The target is a bacterial DUF4375 domain-containing protein.

Target sequence: MDLRPTLQPSKIDEELAARLAELAAKIDGARPGEWEEWLAEFNNLASTSIPFGHFQGIYGGEDHIDWVRRILHEEQTTPAEDVTREELIEIVCRAMPENGYADHQAYMEILDKNVPRPDASNLIFYPPDYDAATNTWADGRMMGEYDPTPEQIVDWALQPDPRNAEQ

Starting minibinder sequence: SVIKIVLRRRLNPGNMKAIVKTKEGKKYRFLVEREDDNYILKADNKSLTVPAEKIKDKEDLKKAMQEVIEEIEQ

Predicted starting complex, target first:
């Protein structure tokens, strides 16, 4: 299905993304006294206020460029009007990592901006009834059994909050 | 063997969510937690605690996740 332009990722400034990724790599794992200038430059260039601790990852090879692209896409994404269920299903298809879209993270941001459920793209990773204490869902099912369809994700994402649905 | 890791990096320190794909096409959903000097890698009902100093790059992470997957599949 083709998506209308307002539901597609805008191009990001790749030169800016590369510069921000260089800064993020220096900040990630930096020692006291090493990072303040880099952090200030990152936040100034990206128009963000991300604190030092949020740059710290578990490996220096998480593609800092991919993290930066997510930040830039989030900043550029605005809600579209009259989004249909069929459009949302296509957006989720493109957002799901296993479908191989290079810009799948941008589609996660587009999904999140166009549904009433907060952080709906988390449903790609975790079910709505996830129990963190047991790392299970659906009253004891293992996370390996969680394999949602795009349609199911959209149906969960469209569930109105009853208190808000009457506006 | 693990061939692809797709991460959802949190904006604050602590936990990281991942979808991990094997060569056979199976998917495993991981939660990666940091406790002091250790990472705790969780998938299904299995976990592995690894000193953080041993995870220096993506290949170290893949190897650790492969160990968890092997325990799941035993």
């Amino acid at each position: 299905m083709d998506l209308r332009p307002t539901l597609q990722p805008s191009k990001i400034d790749e030169e800016l993304a590369a510069r921000l990724a260089e800064l993020a790599a220096k900040i990630d794992g930096a020692r006291p006294g090493e990072w303040e200038e880099w952090l200030a430059e990152f936040n100034n260039l990206a128009s963000t206020s991300i604190p030092f601790g949020h740059f710290q990852g578990i490996y220096g090879g998480e593609d800092h460029i991919d993290w930066v692209r997510r930040i830039l896409h989030e900043e550029q994404t605005t809600p579209a009007e009259d989004v249909t269920r069929e459009e949302l299903i296509e957006i989720v298809c493109r957002a799901m990592p296993e479908n191989g879209y290079a810009d799948h993270q941008a589609y996660m941001e587009i999904l999140d901006k166009n549904v009433p459920r907060p952080d709906a793209s988390n449903l790609i990773f975790y079910p709505p009834d996830y129990d963190a204490a047991t790392n299970t869902w659906a009253d004891g099912r293992m996370m390996g059994e969680y394999d949602p369809t795009p349609e199911q994700i959209v149906d969960w994402a469209l569930q109105p909050d009853p208190r808000n649905a009457e506006q | 063997s693990v061939i692809k890791i797709v991460l959802r990096r949190r904006l604050n320190p602590g936990n990281m969510k991942a979808i991990v794909k094997t060569k056979e096409g199976k998917k495993y959903r991981f939660l990666v937690e940091r406790e002091d000097d250790n990472y705790i890698l969780k998938a299904d009902n299995k976990s592995l605690t690894v000193p953080a100093e041993k995870i220096k790059d993506k290949e170290d992470l893949k190897k650790a996740m492969q160990e968890v997957i092997e325990e799941i599949e035993q």

All structures and shifts in binding described here are computational predictions, and none is confirmed by measurement.

Round 1 introduces Val6→Leu + Arg8→Tyr in the binder's first strand, and predicted affinity improves. The starting design has no reliable placement on the target, whereas Leu6 now rests against target Pro97, and Tyr8 lies against and hydrogen-bonds to target Asp63. Added nonpolar contact may help seat the strand, though neither change is tested alone. This variant becomes the incumbent.

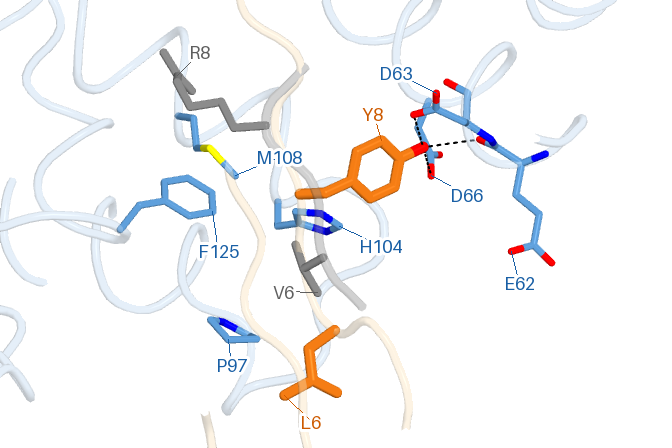
Binder Val6→Leu + Arg8→Tyr, with old side chains in gray, new ones in orange and target residues, including Asp63 and Pro97, in blue. The close-ups each come from a single predicted structure, whose polar contacts are dashed; only those that persist from model to model count as bonds in the text.

The main point about round 2, Gly14→Ala + Leu31→Phe, is that it leaves the modelled interaction about the same. Loop position 14 loses a marginal contact with target Gln56, while position 31, in the third strand, trades a backbone hydrogen bond to target Tyr126 for packing against Ala132. Contacts gained by binder Met16, Lys27 and Tyr39 bring no net benefit, and the incumbent stays.

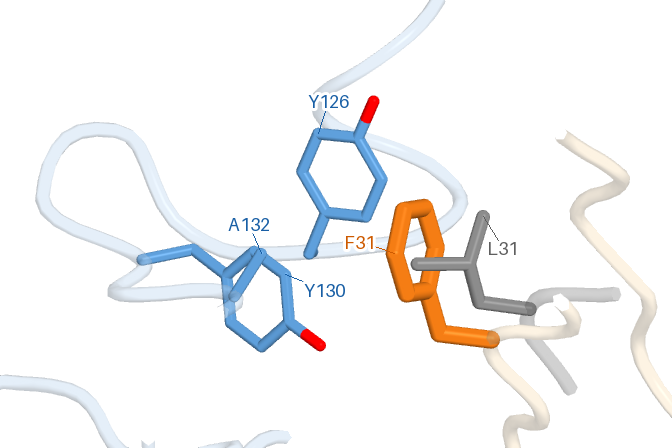
Binder Leu31→Phe beside target Tyr126, Tyr130 and Ala132.

For Asn45→Ile + Lys58→Leu in round 3, the predicted binding outlook is neutral. Loop position 45 gives up its contact with target Met142. In the binder's helix, Leu58 settles against target Asp63, where the lysine only grazes Tyr59 and Glu62. Loss and gain may cancel, and neither change is kept.

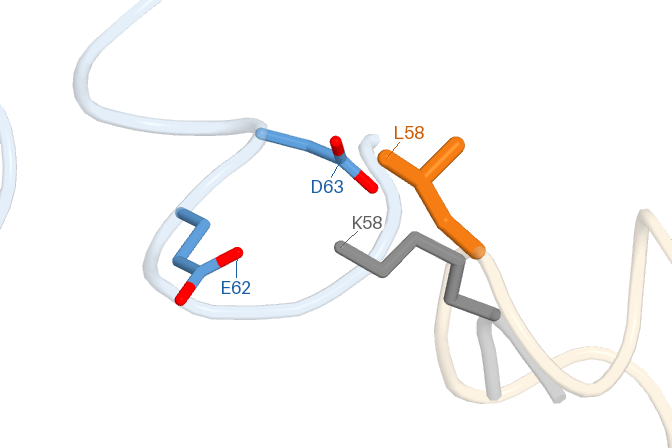
Binder Lys58→Leu with target Glu62 and Asp63.

Within the binder's first strand, Tyr8→Arg + Arg9→Lys in round 4 does not appreciably alter computed affinity. Arg8 replaces the tyrosine's hydrogen bond to target Asp63 with a salt bridge, and its backbone bonds to target Gln105. Position 9 switches its salt bridge from target Glu109 to Asp112 and adds a hydrogen bond to Asn122. The pair is not adopted.

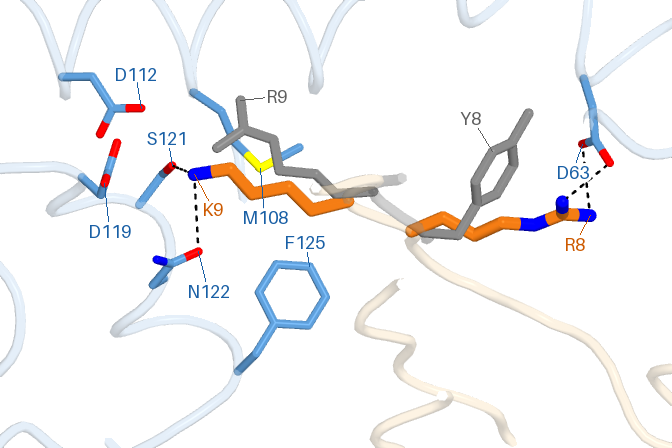
Binder Tyr8→Arg + Arg9→Lys near target Asp63, Asp112, Ser121 and Asn122.

With Gly14→Asn + Lys17→Pro installed in round 5, the design is expected to bind about as well as the incumbent, which stays. Pro17, in the second strand, meets target Phe125 and Tyr126 as the lysine does, suggesting that this packing relies on aliphatic carbons more than charge. Asn14 has no lasting target contact, and binder Arg29 stops packing against target Phe125.

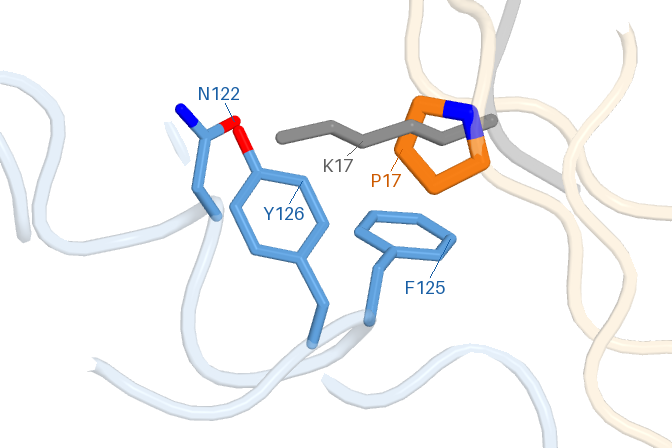
Binder Lys17→Pro beside target Asn122, Phe125 and Tyr126.

Round 6 introduces Ile19→Trp + Asp57→Val, and predicted affinity worsens. In the incumbent, second-strand Ile19 sits against target Pro97 and Phe125, while loop residue Asp57 only brushes target Tyr59. The variant cannot be placed with confidence and is dropped. An indole may be too large for the isoleucine's space, although the valine could also contribute.

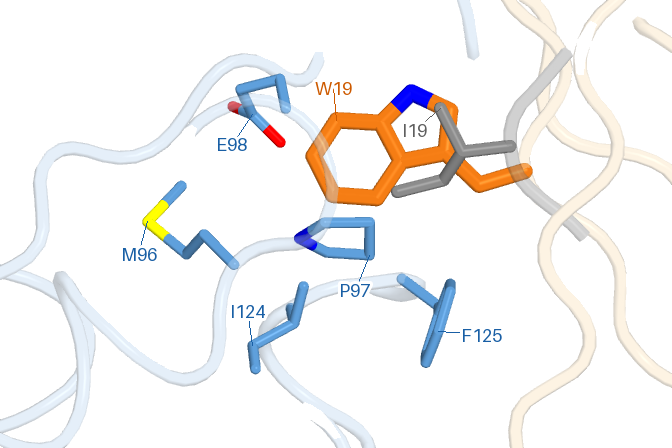
Binder Ile19→Trp with target Pro97, Ile124 and Phe125.

What matters about Arg10→Glu in round 7 is that it leaves predicted binding essentially unchanged. First-strand Arg10 hydrogen-bonds to the backbone of target Gly57 and lies against Gly57 and Ile58, whereas the glutamate only skims target Trp67 and Arg70. The arginine's contacts therefore seem dispensable in this background. The incumbent is retained.

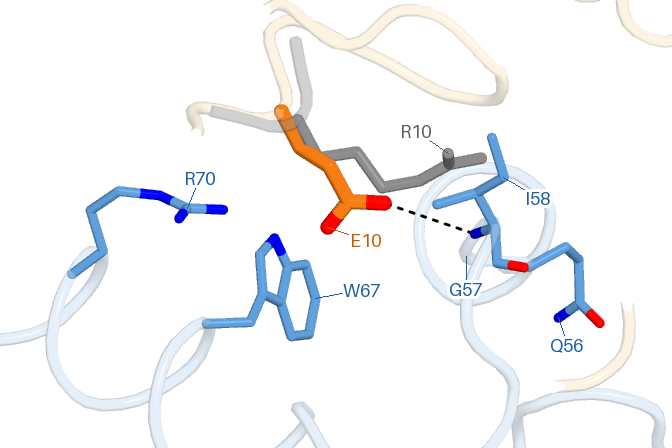
Binder Arg10→Glu near target Gly57, Ile58, Trp67 and Arg70.

For Arg9→Lys + Asn15→Gln in round 8, the predicted binding outlook is strongly positive, and both changes are carried forward. Arg9 pairs with target Glu109 but lies close to the like-charged Arg70. Lys9 instead pairs with target Asp112, keeps the contacts with Ser121 and Phe125, and both packs against and hydrogen-bonds to Asn122. Binder Arg10 also gains a hydrogen bond to the backbone of target His54.

The shorter lysine plausibly fits this polar site better, and second-strand position 15 has no steady target contact before or after. Lys9 brings no net gain alongside Arg8 in round 4, however, so the credit stays with the pair.

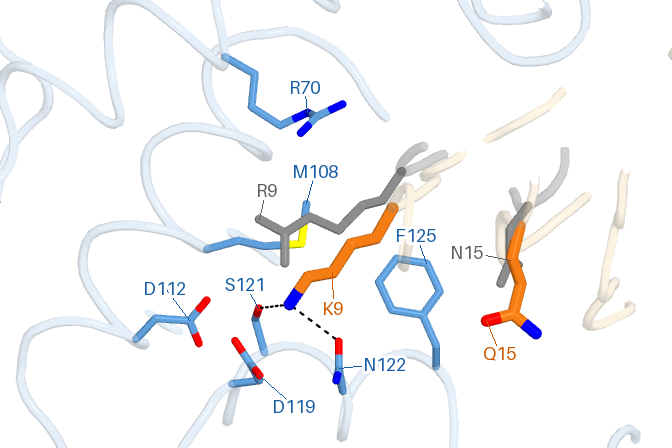
Binder Arg9→Lys + Asn15→Gln with target Arg70, Asp112, Ser121, Asn122 and Phe125.

Within the binder, Tyr8→Leu + Tyr39→Ser in round 9 decreases computed affinity. Position 8 keeps its backbone hydrogen bond to target Gln105 but no longer packs against Glu62. Fourth-strand position 39 loses a faint contact with target Gly57, and binder Asp44 stops packing against target Met142. Removing either aromatic ring may loosen the fit, and both tyrosines stay.

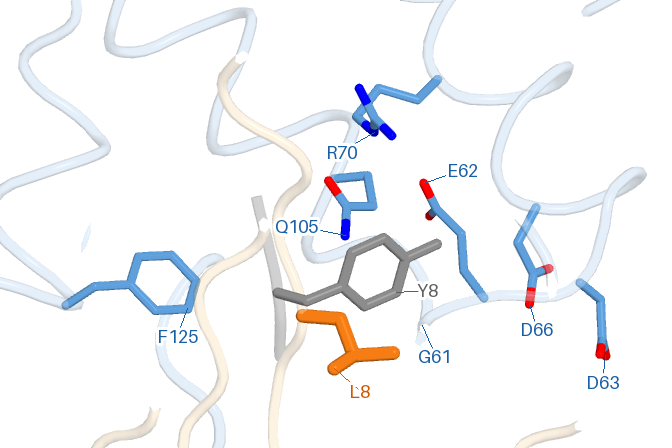
Binder Tyr8→Leu beside target Glu62, Asp63, Asp66 and Gln105.

With Lys54→Glu installed in round 10, the design is predicted to be a superior binder and becomes the incumbent. This loop position has no steady target contact in either form, so direct contacts do not explain the gain. Binder Pro13 gains packing against target Gly53, and binder Met16 and Tyr39 replace Arg10 against target Ile58, which suggests an indirect adjustment.

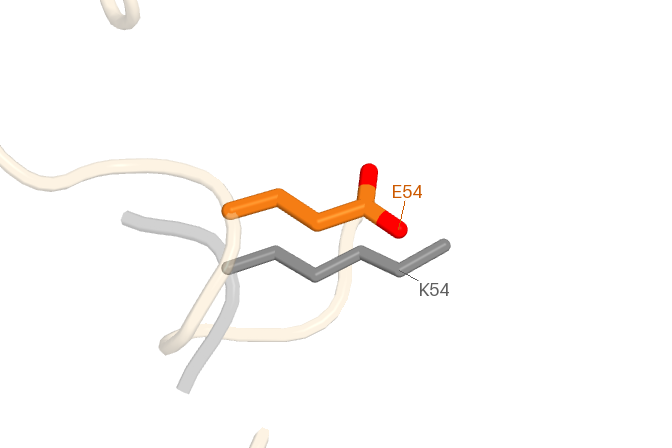
Binder Lys54→Glu, with no target residue near enough to be drawn.

Round 11 introduces Ala18→Arg, and predicted affinity worsens sharply. Second-strand Ala18 makes only glancing contact with target Phe125, yet with arginine there the binder has no dependable docked position. The site probably cannot accommodate a long, charged side chain, and alanine is kept.

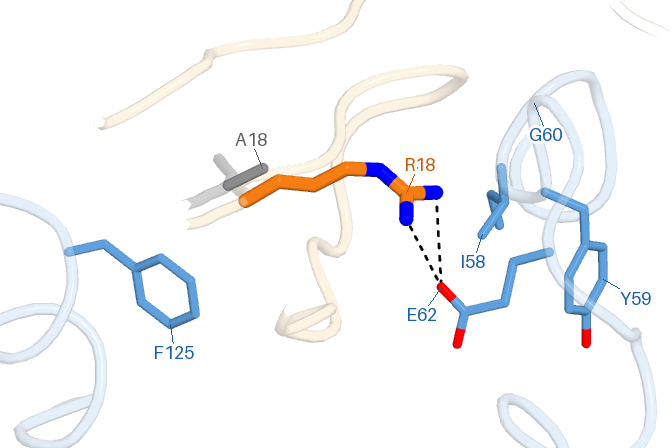
Binder Ala18→Arg near target Ile58, Tyr59, Glu62 and Phe125.

The main point about Arg10→Ser + Lys58→Glu in round 12 is that it greatly weakens the modelled interaction. Ser10 lacks the arginine's hydrogen bonds to the backbone of target His54 and Gln56. Glu58 loses a slight contact with target Glu62, which may repel it. Because Arg10 is replaceable in round 7, the loss could reflect its newer hydrogen bonds, the charge reversal at position 58, or both. The pair is rejected.

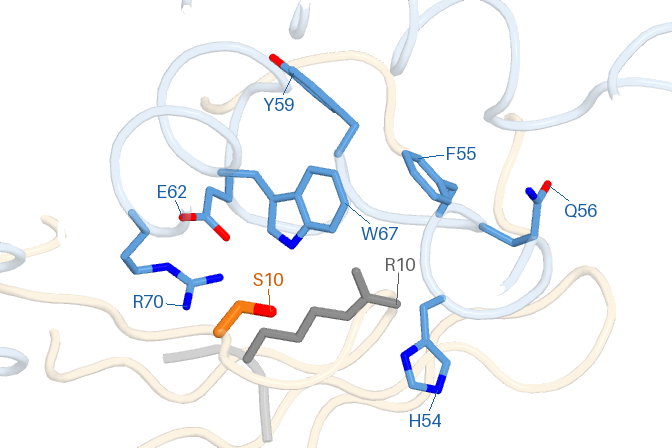
Binder Arg10→Ser with target His54, Gln56, Glu62 and Arg70.

For Tyr39→Met + Lys58→His in round 13, the predicted binding outlook is negative. In the incumbent, Tyr39 lies against target Gly57 and Ile58 and hydrogen-bonds to their backbone. Methionine, with neither ring nor hydroxyl, holds none of these contacts. Position 58 merely shifts a light touch from target Glu62 to Asp63, so losing the tyrosine seems the likelier cause. Neither change is kept.

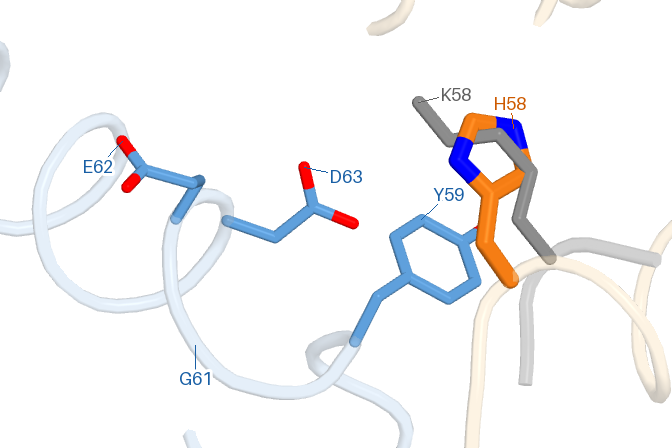
Binder Lys58→His beside target Tyr59, Glu62 and Asp63.

Within the binder, Leu11→Phe + Asp57→Asn in round 14 greatly decreases computed affinity. First-strand Phe11 presses against target Asn122, where the leucine only skims Asn122 and Tyr126, and Asn57 gains a faint contact with target Tyr59. These contacts do not explain the loss. The incumbent stands.

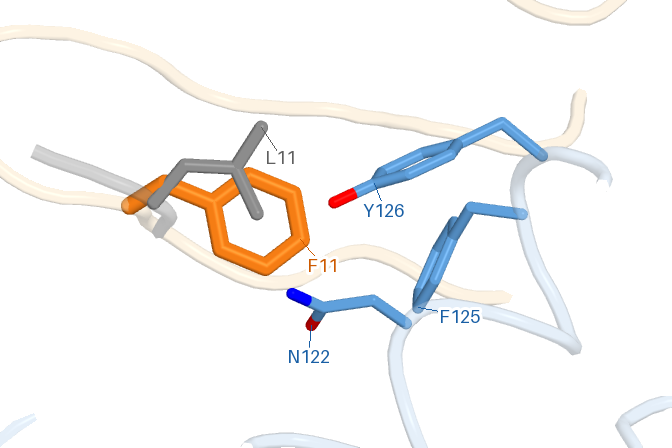
Binder Leu11→Phe near target Asn122, Phe125 and Tyr126.

With Leu31→Thr + Asn45→Asp installed in round 15, the design is expected to bind better and becomes the incumbent. Thr31 brushes target Tyr130, as the leucine does, and also Asn135, while Asp45 preserves the packing against target Met142. Binder Arg10 regains target Ile58 as binder Met16 and Tyr39 leave it. These shifts offer no clear cause, and neither change is isolated.

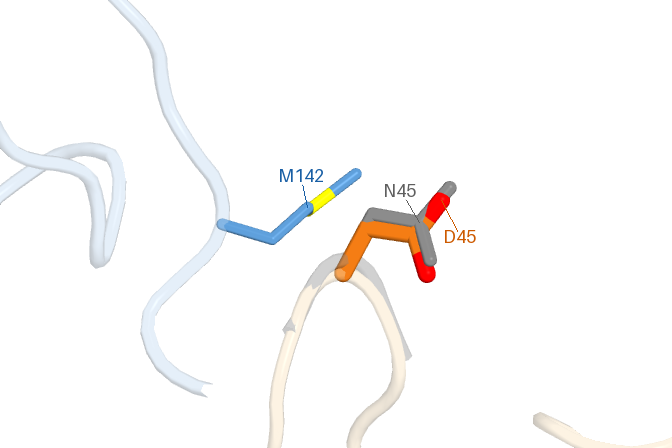
Binder Asn45→Asp with target Met142.

Round 16 introduces Thr31→Trp, and predicted affinity falls steeply. Tryptophan loses the threonine's light contacts with target Tyr130 and Asn135 and finds no steady replacement. Its bulk may disturb this edge of the interface, although the smaller phenylalanine is tolerated in the background of round 2. Threonine stays.

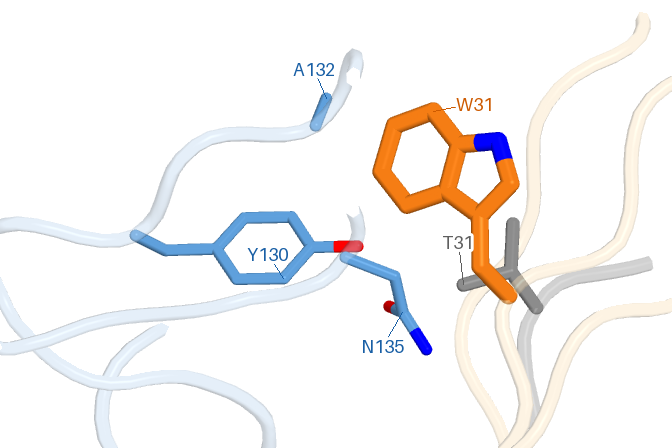
Binder Thr31→Trp beside target Tyr130, Ala132 and Asn135.

What matters about Arg10→Leu + Asp44→Met in round 17 is that it greatly weakens the predicted interaction. Leu10 still lies against target Ile58 and Trp67 but cannot hydrogen-bond to the backbone of His54 and Gln56. Loop residue Met44 retains target Asn135 and Met142 but loses the bond to the Gly144 backbone. Binder Tyr8 also loses its bond to target Gln105. Packing apparently cannot replace this set of polar contacts, and the pair is discarded.

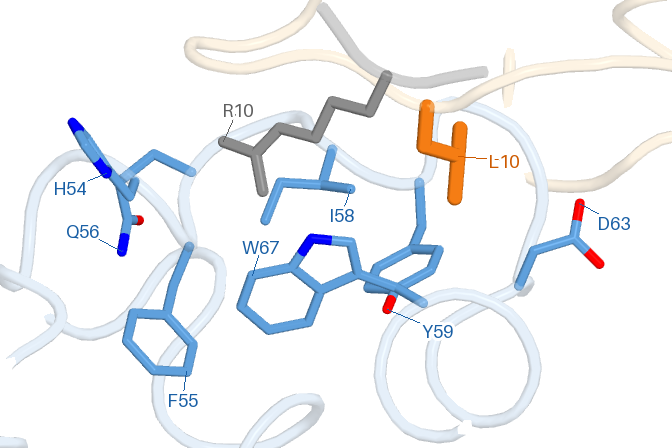
Binder Arg10→Leu near target His54, Gln56, Ile58 and Trp67.

For Tyr8→Lys + Ile55→Gln in round 18, the predicted binding outlook is strongly negative. Tyr8 packs against and hydrogen-bonds to target Asp66, and its backbone bonds to target Gln105. Lys8 trades these for salt bridges with target Asp63 and Asp66. Loop position 55 moves from grazing target Gly60 to packing and hydrogen bonding with Tyr59. The new polar contacts may not repay the cost of displacing water, though either change could be responsible. Neither is adopted.

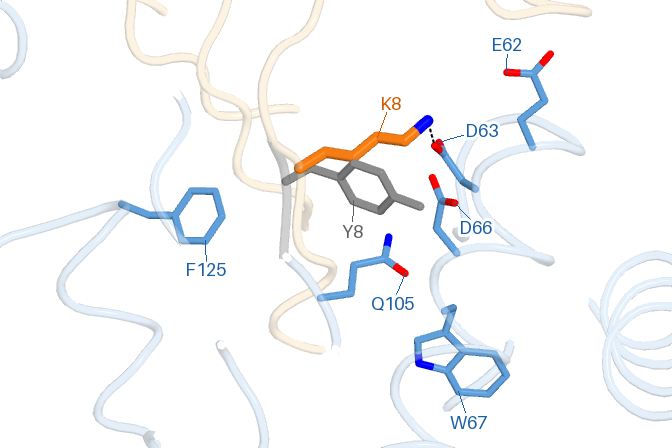
Binder Tyr8→Lys with target Asp63, Asp66 and Gln105.

The best design overall is the incumbent from round 15, which is predicted to bind far better than the start. It carries Val6→Leu + Arg8→Tyr + Arg9→Lys + Asn15→Gln + Leu31→Thr + Asn45→Asp + Lys54→Glu.

Final sequence: SVIKILLYKRLNPGQMKAIVKTKEGKKYRFTVEREDDNYILKADDKSLTVPAEEIKDKEDLKKAMQEVIEEIEQ

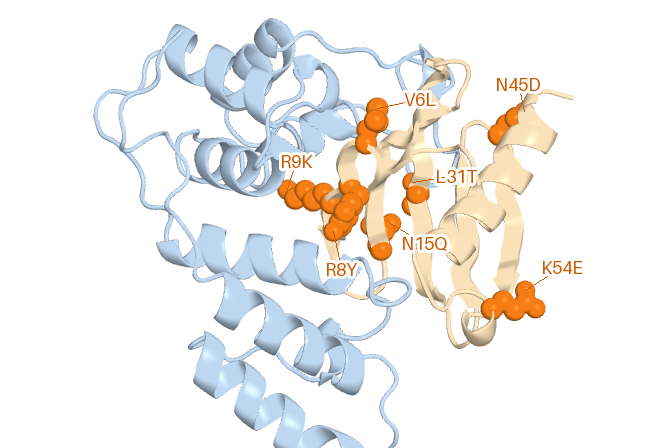
The whole final complex, with the target in pale blue, the binder in pale orange and side chains that differ from the start as orange spheres.

The predictions favor an interface centered on the binder's first strand. Aliphatic Leu6 and Leu7 cover target Pro97, with Leu7 also reaching target His104, Met108 and Phe125. At position 8, no variant with a cation or leucine outperforms tyrosine, despite the nearby acidic target residues. Lysine suits position 9, engaging target Asp112, Ser121 and Asn122, although target Arg70 remains close. In the later designs, position 10 appears to need a long hydrogen-bond donor that reaches the target backbone at His54 and Gln56.

Around this strand, the favored model places the aliphatic portions of binder Lys17 and Ile19 against target Phe125, binder Met16 and Tyr39 against target Tyr59, and binder Lys27 in a salt bridge with target Glu98. Binder Arg29 and Asp44 supply hydrogen bonds to the target backbone, and binder Asp44 and Asp45 rest against target Met142. Single changes support alanine over arginine at binder position 18, threonine over tryptophan at 31, and glutamate over lysine at 54. Less certainly, because the changes come in pairs, the predictions disfavor large aromatics at binder positions 11 and 19, the loss of Tyr39, and nonpolar replacements for Arg10 and Asp44.